# A nanobody interface on a Pseudomonas aeruginosa colicin immunity domain-containing protein

## The target surface

The nanobody covers a largely helical surface of a colicin immunity domain-containing protein from Pseudomonas aeruginosa, where aromatic side chains lie alongside arginines and an aspartate. Nothing here is measured: all structures and mutational effects come from computational prediction.

Target sequence: MSKAMVDLAKQLVESKIGGSEFASKFFSQWRAERASGQLRGDDKNLGSCLSELFSLADSCVDGERVNQSDLTEVELRAEVKSTLARFKYI

Starting nanobody (VHH): EVQLVESGGGTVQPGGSLRLSCEVSGTSVSSSAIGWDRQAPGKQRELVATIYKSGIILYADSVKGRFAISRDKDKNTVYLEMNNLKPEDTAVYYCDVEYFLGPGGEYLISWGQGTQVTVSS

Modelled complex:
């Protein structure tokens, strides 16, 4: 696992990218790291953080809320900020 | 326990089409990241397509515009429609699901047994 997805989440928190761009780039990076075997690692703090960011990225919707877990861009940014702070990346 | 059963493979000529199905049990196709991988003889397993809970879909560059992934919540099934098939698409196709074993838990992938797709003249 690399910190690339944490860095992407920081850009979302800093309003440098929107929710849709965050989710799309997050999953593209996730697939790249899965394909290269990089998702295996010893950093449990990073792994736990990325597990929660995965769920948050997968809850971002562009439009009507369909699931109770769906998040608007504002809600997503707040949840991502809280997650990064809890895992001490900000 | 998540279980995945693939079907729909076969032999077709170049330019042909096939539709693969993956019946899923133990989780919902609407709440999981589910996709397809393929492995040709002597090659590494390759990610083909993934549909995420949010509805985001990602394809390998080699299949973009030719393959379409979809899901049916009522049948708990994921489909891969493969069009304009080429000899290089010949492989065993595996359905997969990605999941975590709780907070801070291990990242895991479950695979089905696979279905053979052969594209030959």
């Amino acid at each position: 696992m690399s910190k690339a997805m944490v860095d992407l989440a920081k850009q979302l928190v800093e309003s440098k990218i929107g929710g849709s761009e965050f989710a799309s780039k997050f999953f593209s990076q996730w697939r790249a790291e899965r394909a290269s075997g990089q998702l295996r690692g010893d950093d449990k703090n990073l792994g736990s953080c990325l597990s929660e960011l995965f769920s948050l990225a997968d809850s971002c919707v562009d439009g009507e809320r369909v699931n109770q877990s769906d998040l608007t861009e504002v809600e997503l940014r707040a949840e991502v900020k809280s997650t990064l702070a809890r895992f001490k990346y900000i | 326990e998540v279980q995945l059963v693939e079907s729909g493979g076969g032999t077709v000529q170049p330019g042909g089409s096939l539709r693969l199905s993956c019946e899923v049990s133990g989780t919902s196709v609407s709440s999981s990241a589910i996709g397809w991988d393929r492995q040709a003889p002597g090659k590494q397993r390759e990610l083909v397509a993934t549909i995420y809970k949010s509805g985001i879909i990602l394809y390998a560059d080699s299949v973009k515009g030719r393959f379409a992934i979809s899901r049916d919540k009522d049948k708990n099934t994921v489909y891969l429609e493969m069009n304009n098939l080429k000899p290089e698409d010949t492989a065993v196709y595996y359905c997969d699901v990605e999941y975590f074993l709780g907070p801070g838990g291990e990242y895991l992938i479950s695979w089905g047994q696979g279905t053979q797709v052969t594209v030959s003249s």

Numbering is sequential along each chain and follows no antibody scheme. In the starting model, the binder's CDR2 loop covers target F27, R31 and D58, while CDR3 meets target W30, R34, L39 and F54. From the binder's framework, D37 forms a salt bridge with target R34, and L47 rests against target R31, R34 and A35.

Each round introduces binder mutations into the reference, the best design up to that point, and is judged against it. Mutations are discarded unless stated to be kept.

## CDR2 and CDR3 against the target helices

Round 1, S32Y with I109T, comes out far behind the starting design in the prediction. Binder S32 in CDR1 has no stable contact, whereas I109 in CDR3 lies against target R34. Threonine offers less nonpolar surface to the arginine's aliphatic stem, but the variant cannot be placed reliably, and either mutation could be responsible.

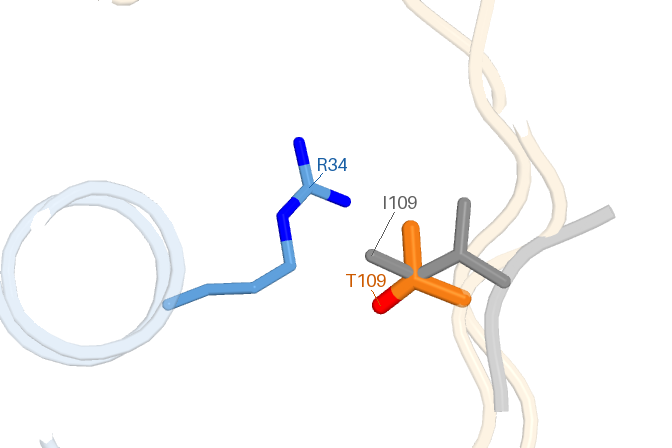
Binder I109T beside target R34, with the old side chain in gray, the new one in orange and the target's residues in blue. In every panel, a dashed line is a polar contact in that particular model; the text counts only contacts that most of the models share.

Round 2 combines K53R, I56T and E98D and is predicted to bind much worse. In the reference, binder K53 hydrogen-bonds to target D58 and S59, I56 touches target A23 and F27, and E98 links target W30 and R34. No dependable complex emerges. A shorter acid may fall short of its partners, and threonine may cover the phenyl ring poorly.

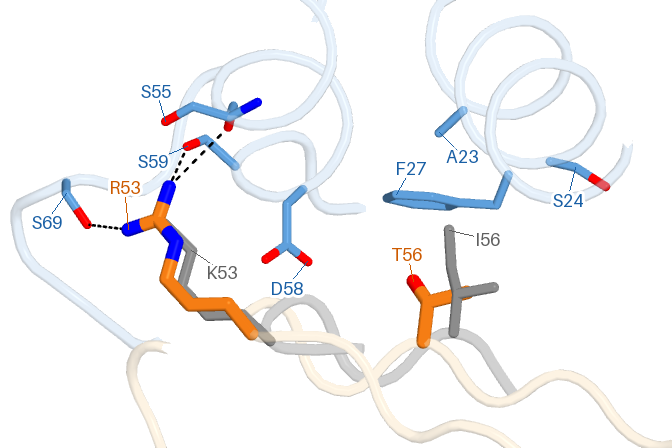
Binder K53R and I56T near target A23, F27, D58 and S59.

In round 3, L58T, F100L, G104T and I109E together underperform severely in silico. Binder L58 normally covers target F27 and R31, F100 sits among target W30, S51 and F54, and I109 meets target R34; G104 only grazes target S48. The new binding mode is uncertain, although reduced hydrophobic surface in both loops is a plausible cause.

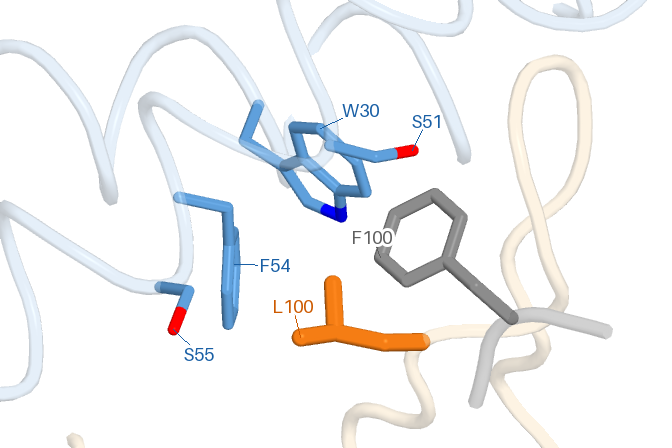
Binder F100L with target W30, S51, F54 and S55.

Round 4 introduces Y52K, Y59L and G104A, a set expected to reduce affinity sharply. Of the original residues, only binder Y52 makes substantial contact, against target F27 and F54. Lysine would put a flexible cation in place of a ring at this aromatic patch, though the model gives no trustworthy arrangement to confirm that reading.

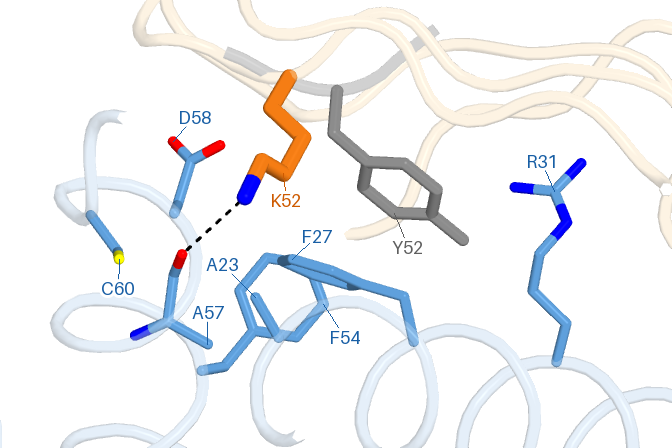
Binder Y52K with target F27, R31, F54 and D58.

## The aromatic patch and its margins

Round 5, with A33P, I56L and Y99R, comes out ahead in the prediction, and all three mutations enter the reference. In CDR1, P33 packs against target F54, which alanine scarcely reaches. Binder L56 keeps target F27 but leaves A23, and position 99 has no steady contact before or after.

Nearby, binder Y52 shifts from target F54 to D58, S54 exchanges one hydrogen bond to D58 for a bond between the backbones, and L47 loses target A35. The proline ring may fill space beside F54, but its contribution is not isolated.

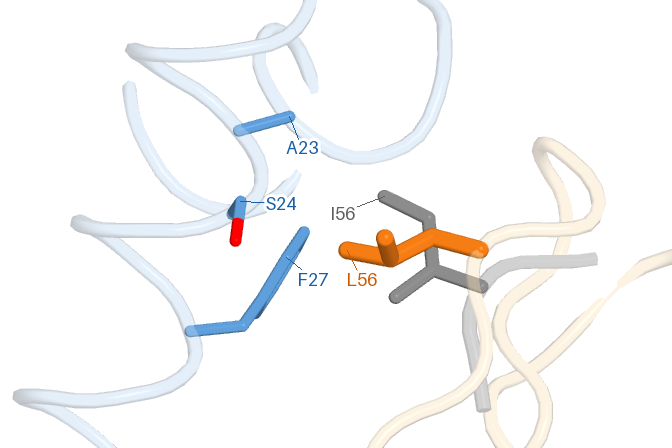
Binder I56L beside target A23, S24 and F27.

Round 6 pairs G105L with I109V and falls far behind the new reference in silico. Binder G105 only brushes target S51, whereas leucine reaches target M1 and G47. Meanwhile, V109 retains little contact with target R34, binder D96 loses its salt bridge to that arginine, and S54 loses a backbone hydrogen bond to target D58. The added bulk may displace the binder from more useful interactions.

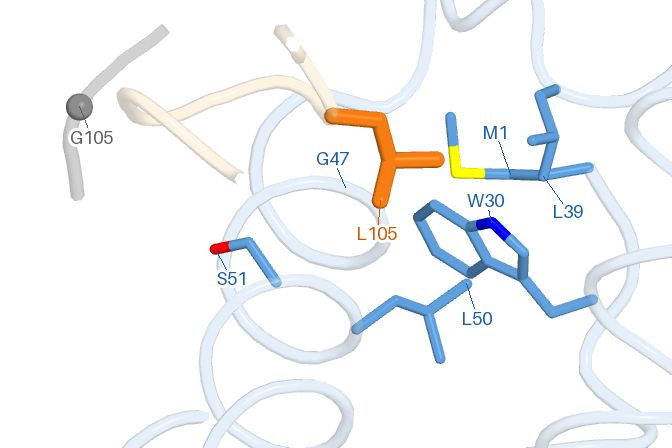
Binder G105L near target M1, G47 and S51, with the old binder superimposed on the new pose.

For round 7, Y52T with L58D, the predicted binding is much worse. Both original CDR2 residues lie against target F27, with Y52 also touching target D58 and L58 target R31. The variant has no convincing placement, suggesting that any attraction between the new aspartate and R31 cannot make up for the lost nonpolar cover.

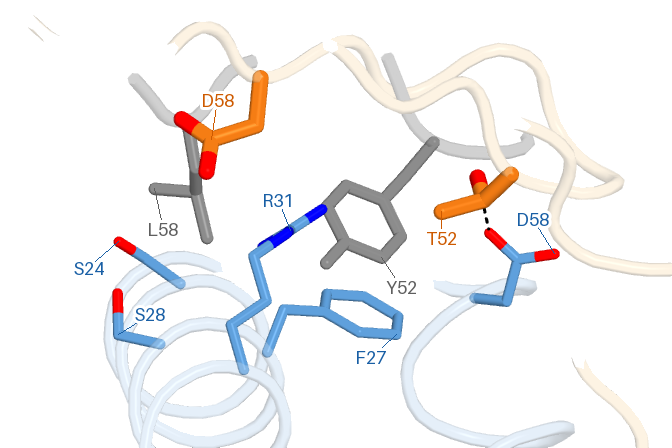
Binder Y52T and L58D with target F27, R31 and D58.

Round 8 tests S54K and L58Y, which together are expected to reduce affinity. Binder K54 gains a hydrogen bond to target S69 but gives up the backbone bonds to target D58, while Y58 keeps target R31 and loses F27. Binder Y52 leaves D58 for target F54 and replaces T50 in bonding to R31. Binder L47 also loses target R34, and Y107 reaches target M1. The new contacts apparently do not repay those surrendered.

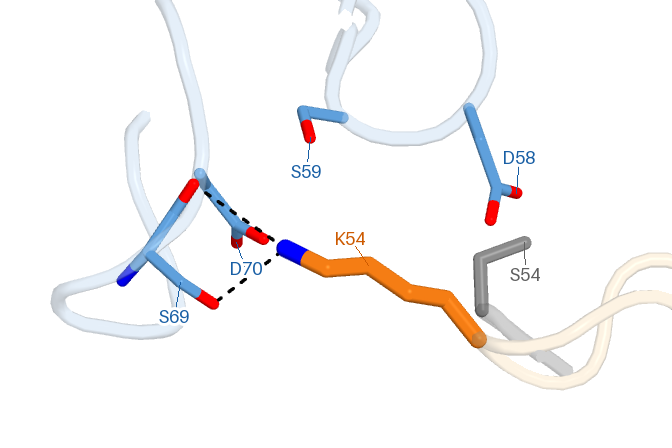
Binder S54K near target D58, S59, S69 and D70, with the old binder superimposed on the new pose.

## Around target R31 and R34

Round 9, comprising S30R, D96Y, G105S and I109P, underperforms by a wide margin in silico. Binder S30 and G105 make little or no contact, but D96 forms a salt bridge with target R34 and I109 rests on it. The model cannot settle on a complex. Removing the charge, or constraining the backbone with proline, could disrupt the arginine's site.

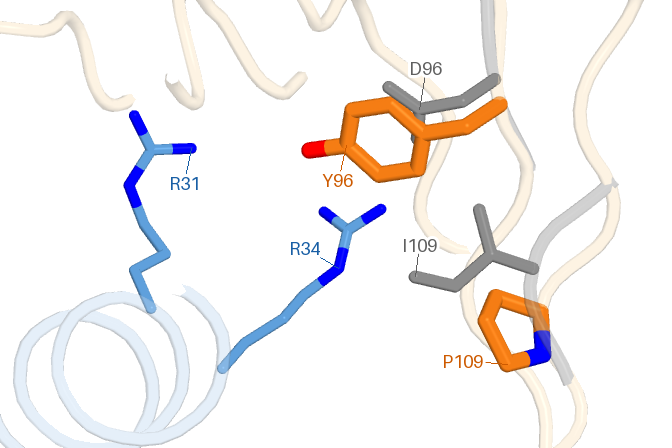
Binder D96Y and I109P with target R31 and R34.

In round 10, T50Y, Y52R, F100V and Y107N give a variant predicted to bind far worse. The mutations replace the threonine that hydrogen-bonds to target R31 and the rings that cover target F27, W30, L39 and F54. Arginine at binder position 52 might also repel R31, but the resulting geometry is too uncertain to interpret.

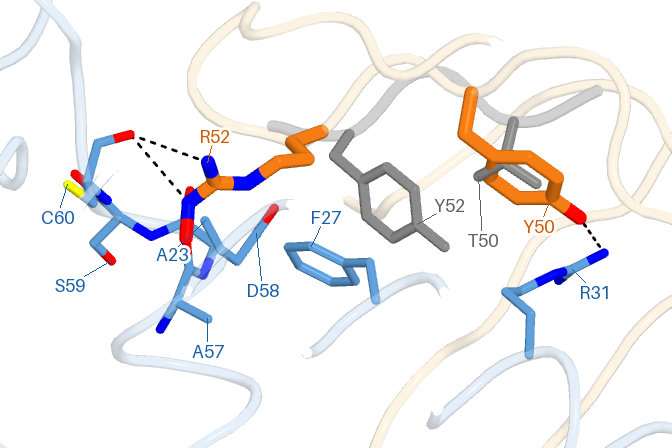
Binder Y52R and T50Y near target F27, R31 and D58.

Round 11 brings L56F, L58W, Y59W and Y107Q, and comes out far behind in the prediction. Both binder leucines touch target F27, Y59 skims target R31, and Y107 hydrogen-bonds to target W30 while lying against W30 and L39. No reliable pose is found. Larger rings may crowd CDR2, and glutamine lacks the flat face of tyrosine.

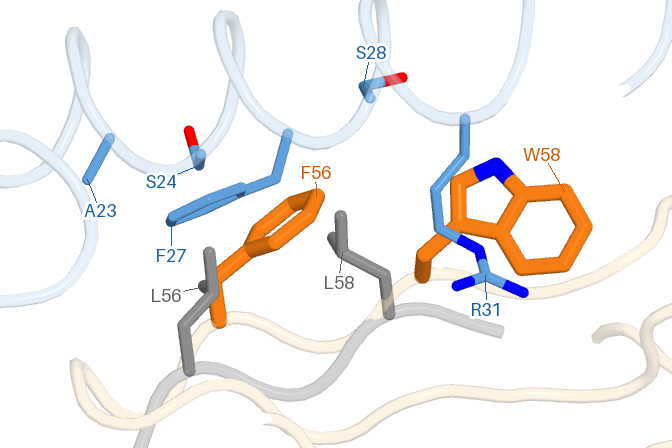
Binder L58W and L56F with target S24, F27, S28 and R31.

Round 12 combines S32N, I34V, L108V and I109V and is expected to enhance affinity; all four are kept. Only binder position 109 contacts the target steadily, with valine resting on R34 as isoleucine does. Binder L47 regains target A35, S54 returns to its earlier bonding with target D58, Y52 leaves D58, and K53 loses a hydrogen bond to target S69.

These exchanges do not clearly explain the gain. The tolerance of V109 here does suggest that G105L is the larger liability in round 6.

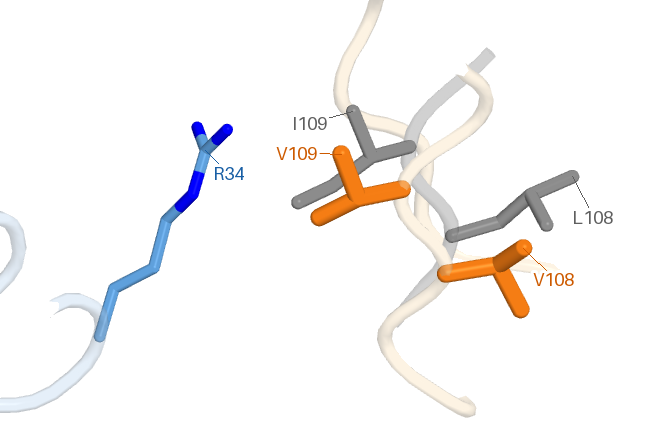
Binder I109V and L108V with target R34.

## The target D58 edge and the W30 side

Round 13, K53P with L56I, underperforms the updated reference heavily in silico. Binder K53 packs against target D58 and shares a backbone hydrogen bond with it; proline, which lacks an amide hydrogen, hardly touches it. Binder I56 only grazes target F27 and D58, and L58 loses F27, suggesting that CDR2 loosens.

Elsewhere, binder L47 loses target A35 and Y107 its hydrogen bond to target W30. New bonds from binder E98 to W30 and G104 to target S48 do not appear to compensate.

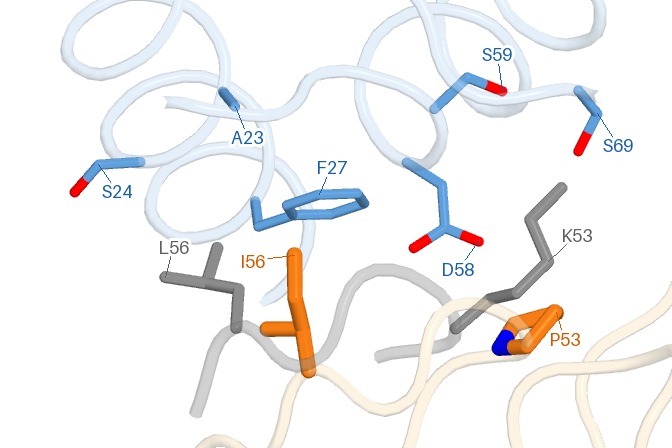
Binder K53P and L56I near target F27, D58 and S59.

With P33A and Y107M, round 14 is predicted to bind much worse. Alanine removes the binder's proline ring from target F54, and methionine cannot reproduce the tyrosine's hydroxyl or aromatic face at target W30. The complex is poorly defined. Since the starting design docks with A33, suspicion falls more on Y107M, though neither is tested alone.

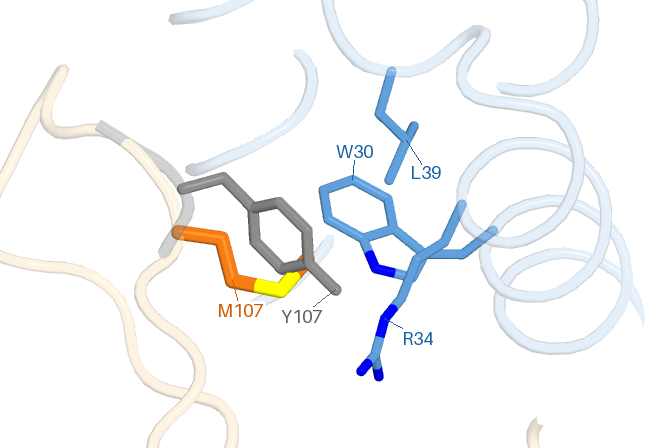
Binder Y107M beside target W30, R34 and L39.

Round 15 applies P33G, L58F and Y107R, and a large drop in affinity is expected. The original residues contact target F54, the F27 and R31 pair, and the W30 and L39 pair, respectively. With no credible pose, explanations remain tentative: glycine may leave a gap, and arginine brings positive charge close to target R34.

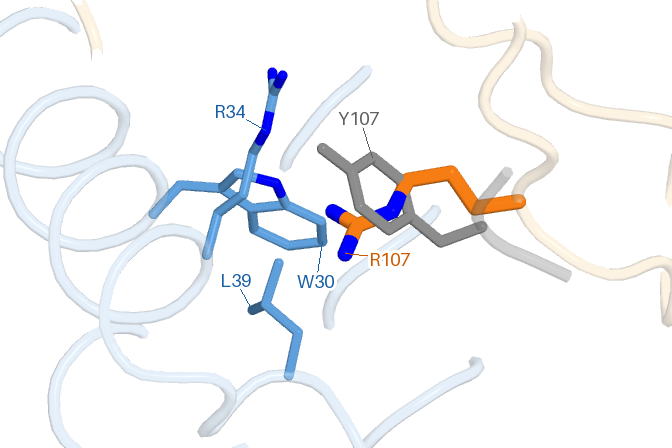
Binder Y107R with target W30, R34 and L39, the variant overlaid on the earlier design's pose.

The round 16 variant, carrying K53H, F100Y and V109Q, finishes far behind in the prediction. In the reference, binder K53 engages target D58, F100 fits among target W30, S51 and F54, and V109 meets target R34. The phenylalanine site may lack room for a hydroxyl, or glutamine may be too polar, but the uncertain placement leaves this open.

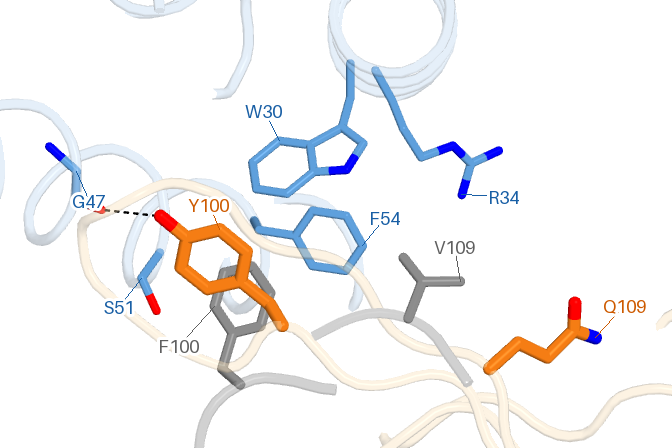
Binder F100Y and V109Q with target W30, R34, S51 and F54.

Round 17, S54Q with G102P, outperforms the reference in silico, and both mutations are carried forward. Binder Q54 preserves the packing and backbone hydrogen bond with target D58 while losing serine's additional bond. Position 102 has no stable target contact as either residue. The contacts therefore do not explain the improvement; proline may stiffen CDR3 in a suitable shape.

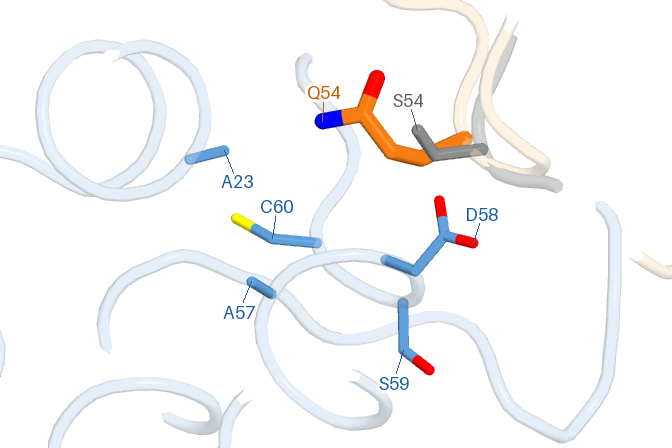
Binder S54Q near target A57, D58, S59 and C60.

Round 18 introduces Y52K, L58W and D96R and is predicted to bind far worse. Binder Y52 and L58 cover target F27 in the reference, and D96 pairs with target R34. The variant cannot be positioned with confidence. Charge reversal beside R34 is probably unfavorable, although the other two mutations also occur in earlier variants that fall behind.

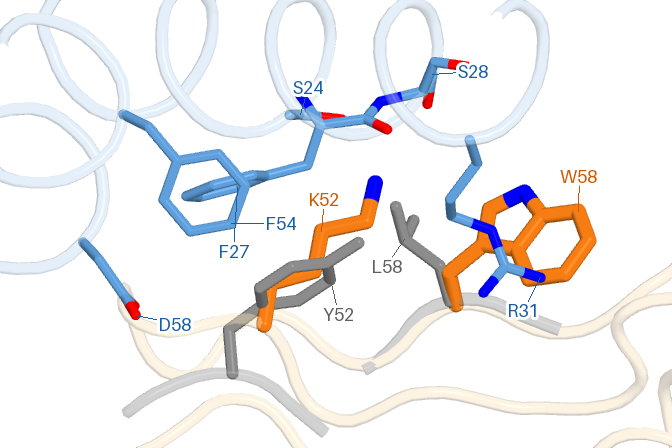
Binder Y52K and L58W with target F27, R31 and F54, the variant overlaid on the earlier design's pose.

## The complete interface

The best design overall is that of round 17, which has a confidently modelled interface and comes out far ahead of the start in the prediction. It carries S32N, A33P, I34V, S54Q, I56L, Y99R, G102P, L108V and I109V.

Final nanobody: EVQLVESGGGTVQPGGSLRLSCEVSGTSVSSNPVGWDRQAPGKQRELVATIYKQGLILYADSVKGRFAISRDKDKNTVYLEMNNLKPEDTAVYYCDVERFLPPGGEYVVSWGQGTQVTVSS

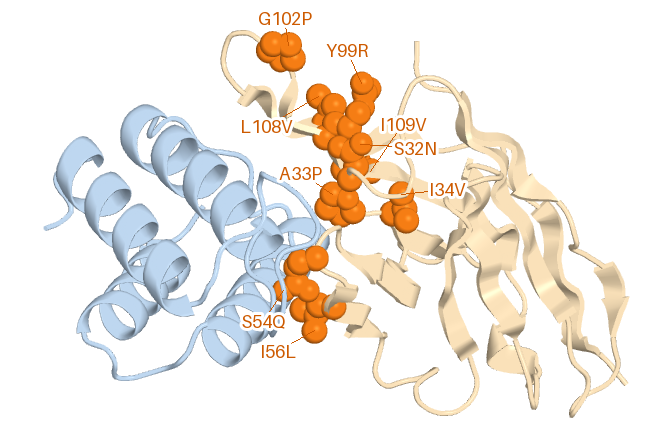
The final complex, with the target in pale blue, the binder in pale orange and side chains that differ from the start as orange spheres.

The predictions favor a binder that covers the target's aromatic patch with closely fitting nonpolar groups. Binder Y52 and leucines at 56 and 58 cover target F27, P33 and F100 meet target F54, and F100 and Y107 lie against target W30, with the tyrosine also supplying a hydrogen bond.

Target R34 is best served by acids at binder positions 37, 96 and 98, with aliphatic support from L47 and V109. Binder T50 offers a small polar partner for target R31. At target D58, the favored designs preserve backbone hydrogen bonding at binder positions 53 and 54, with lysine at the first and serine or glutamine at the second.

The predictions disfavor combinations that replace the binder's contacting aromatics, put positive charge near the target arginines, exchange L58 for polar or aromatic residues, or introduce proline at 53 or bulk at 105. Because every round changes several residues, these preferences are inferences. The favored combinations conserve the central contacts while making modest changes at their margins and in loop positions that do not touch the target.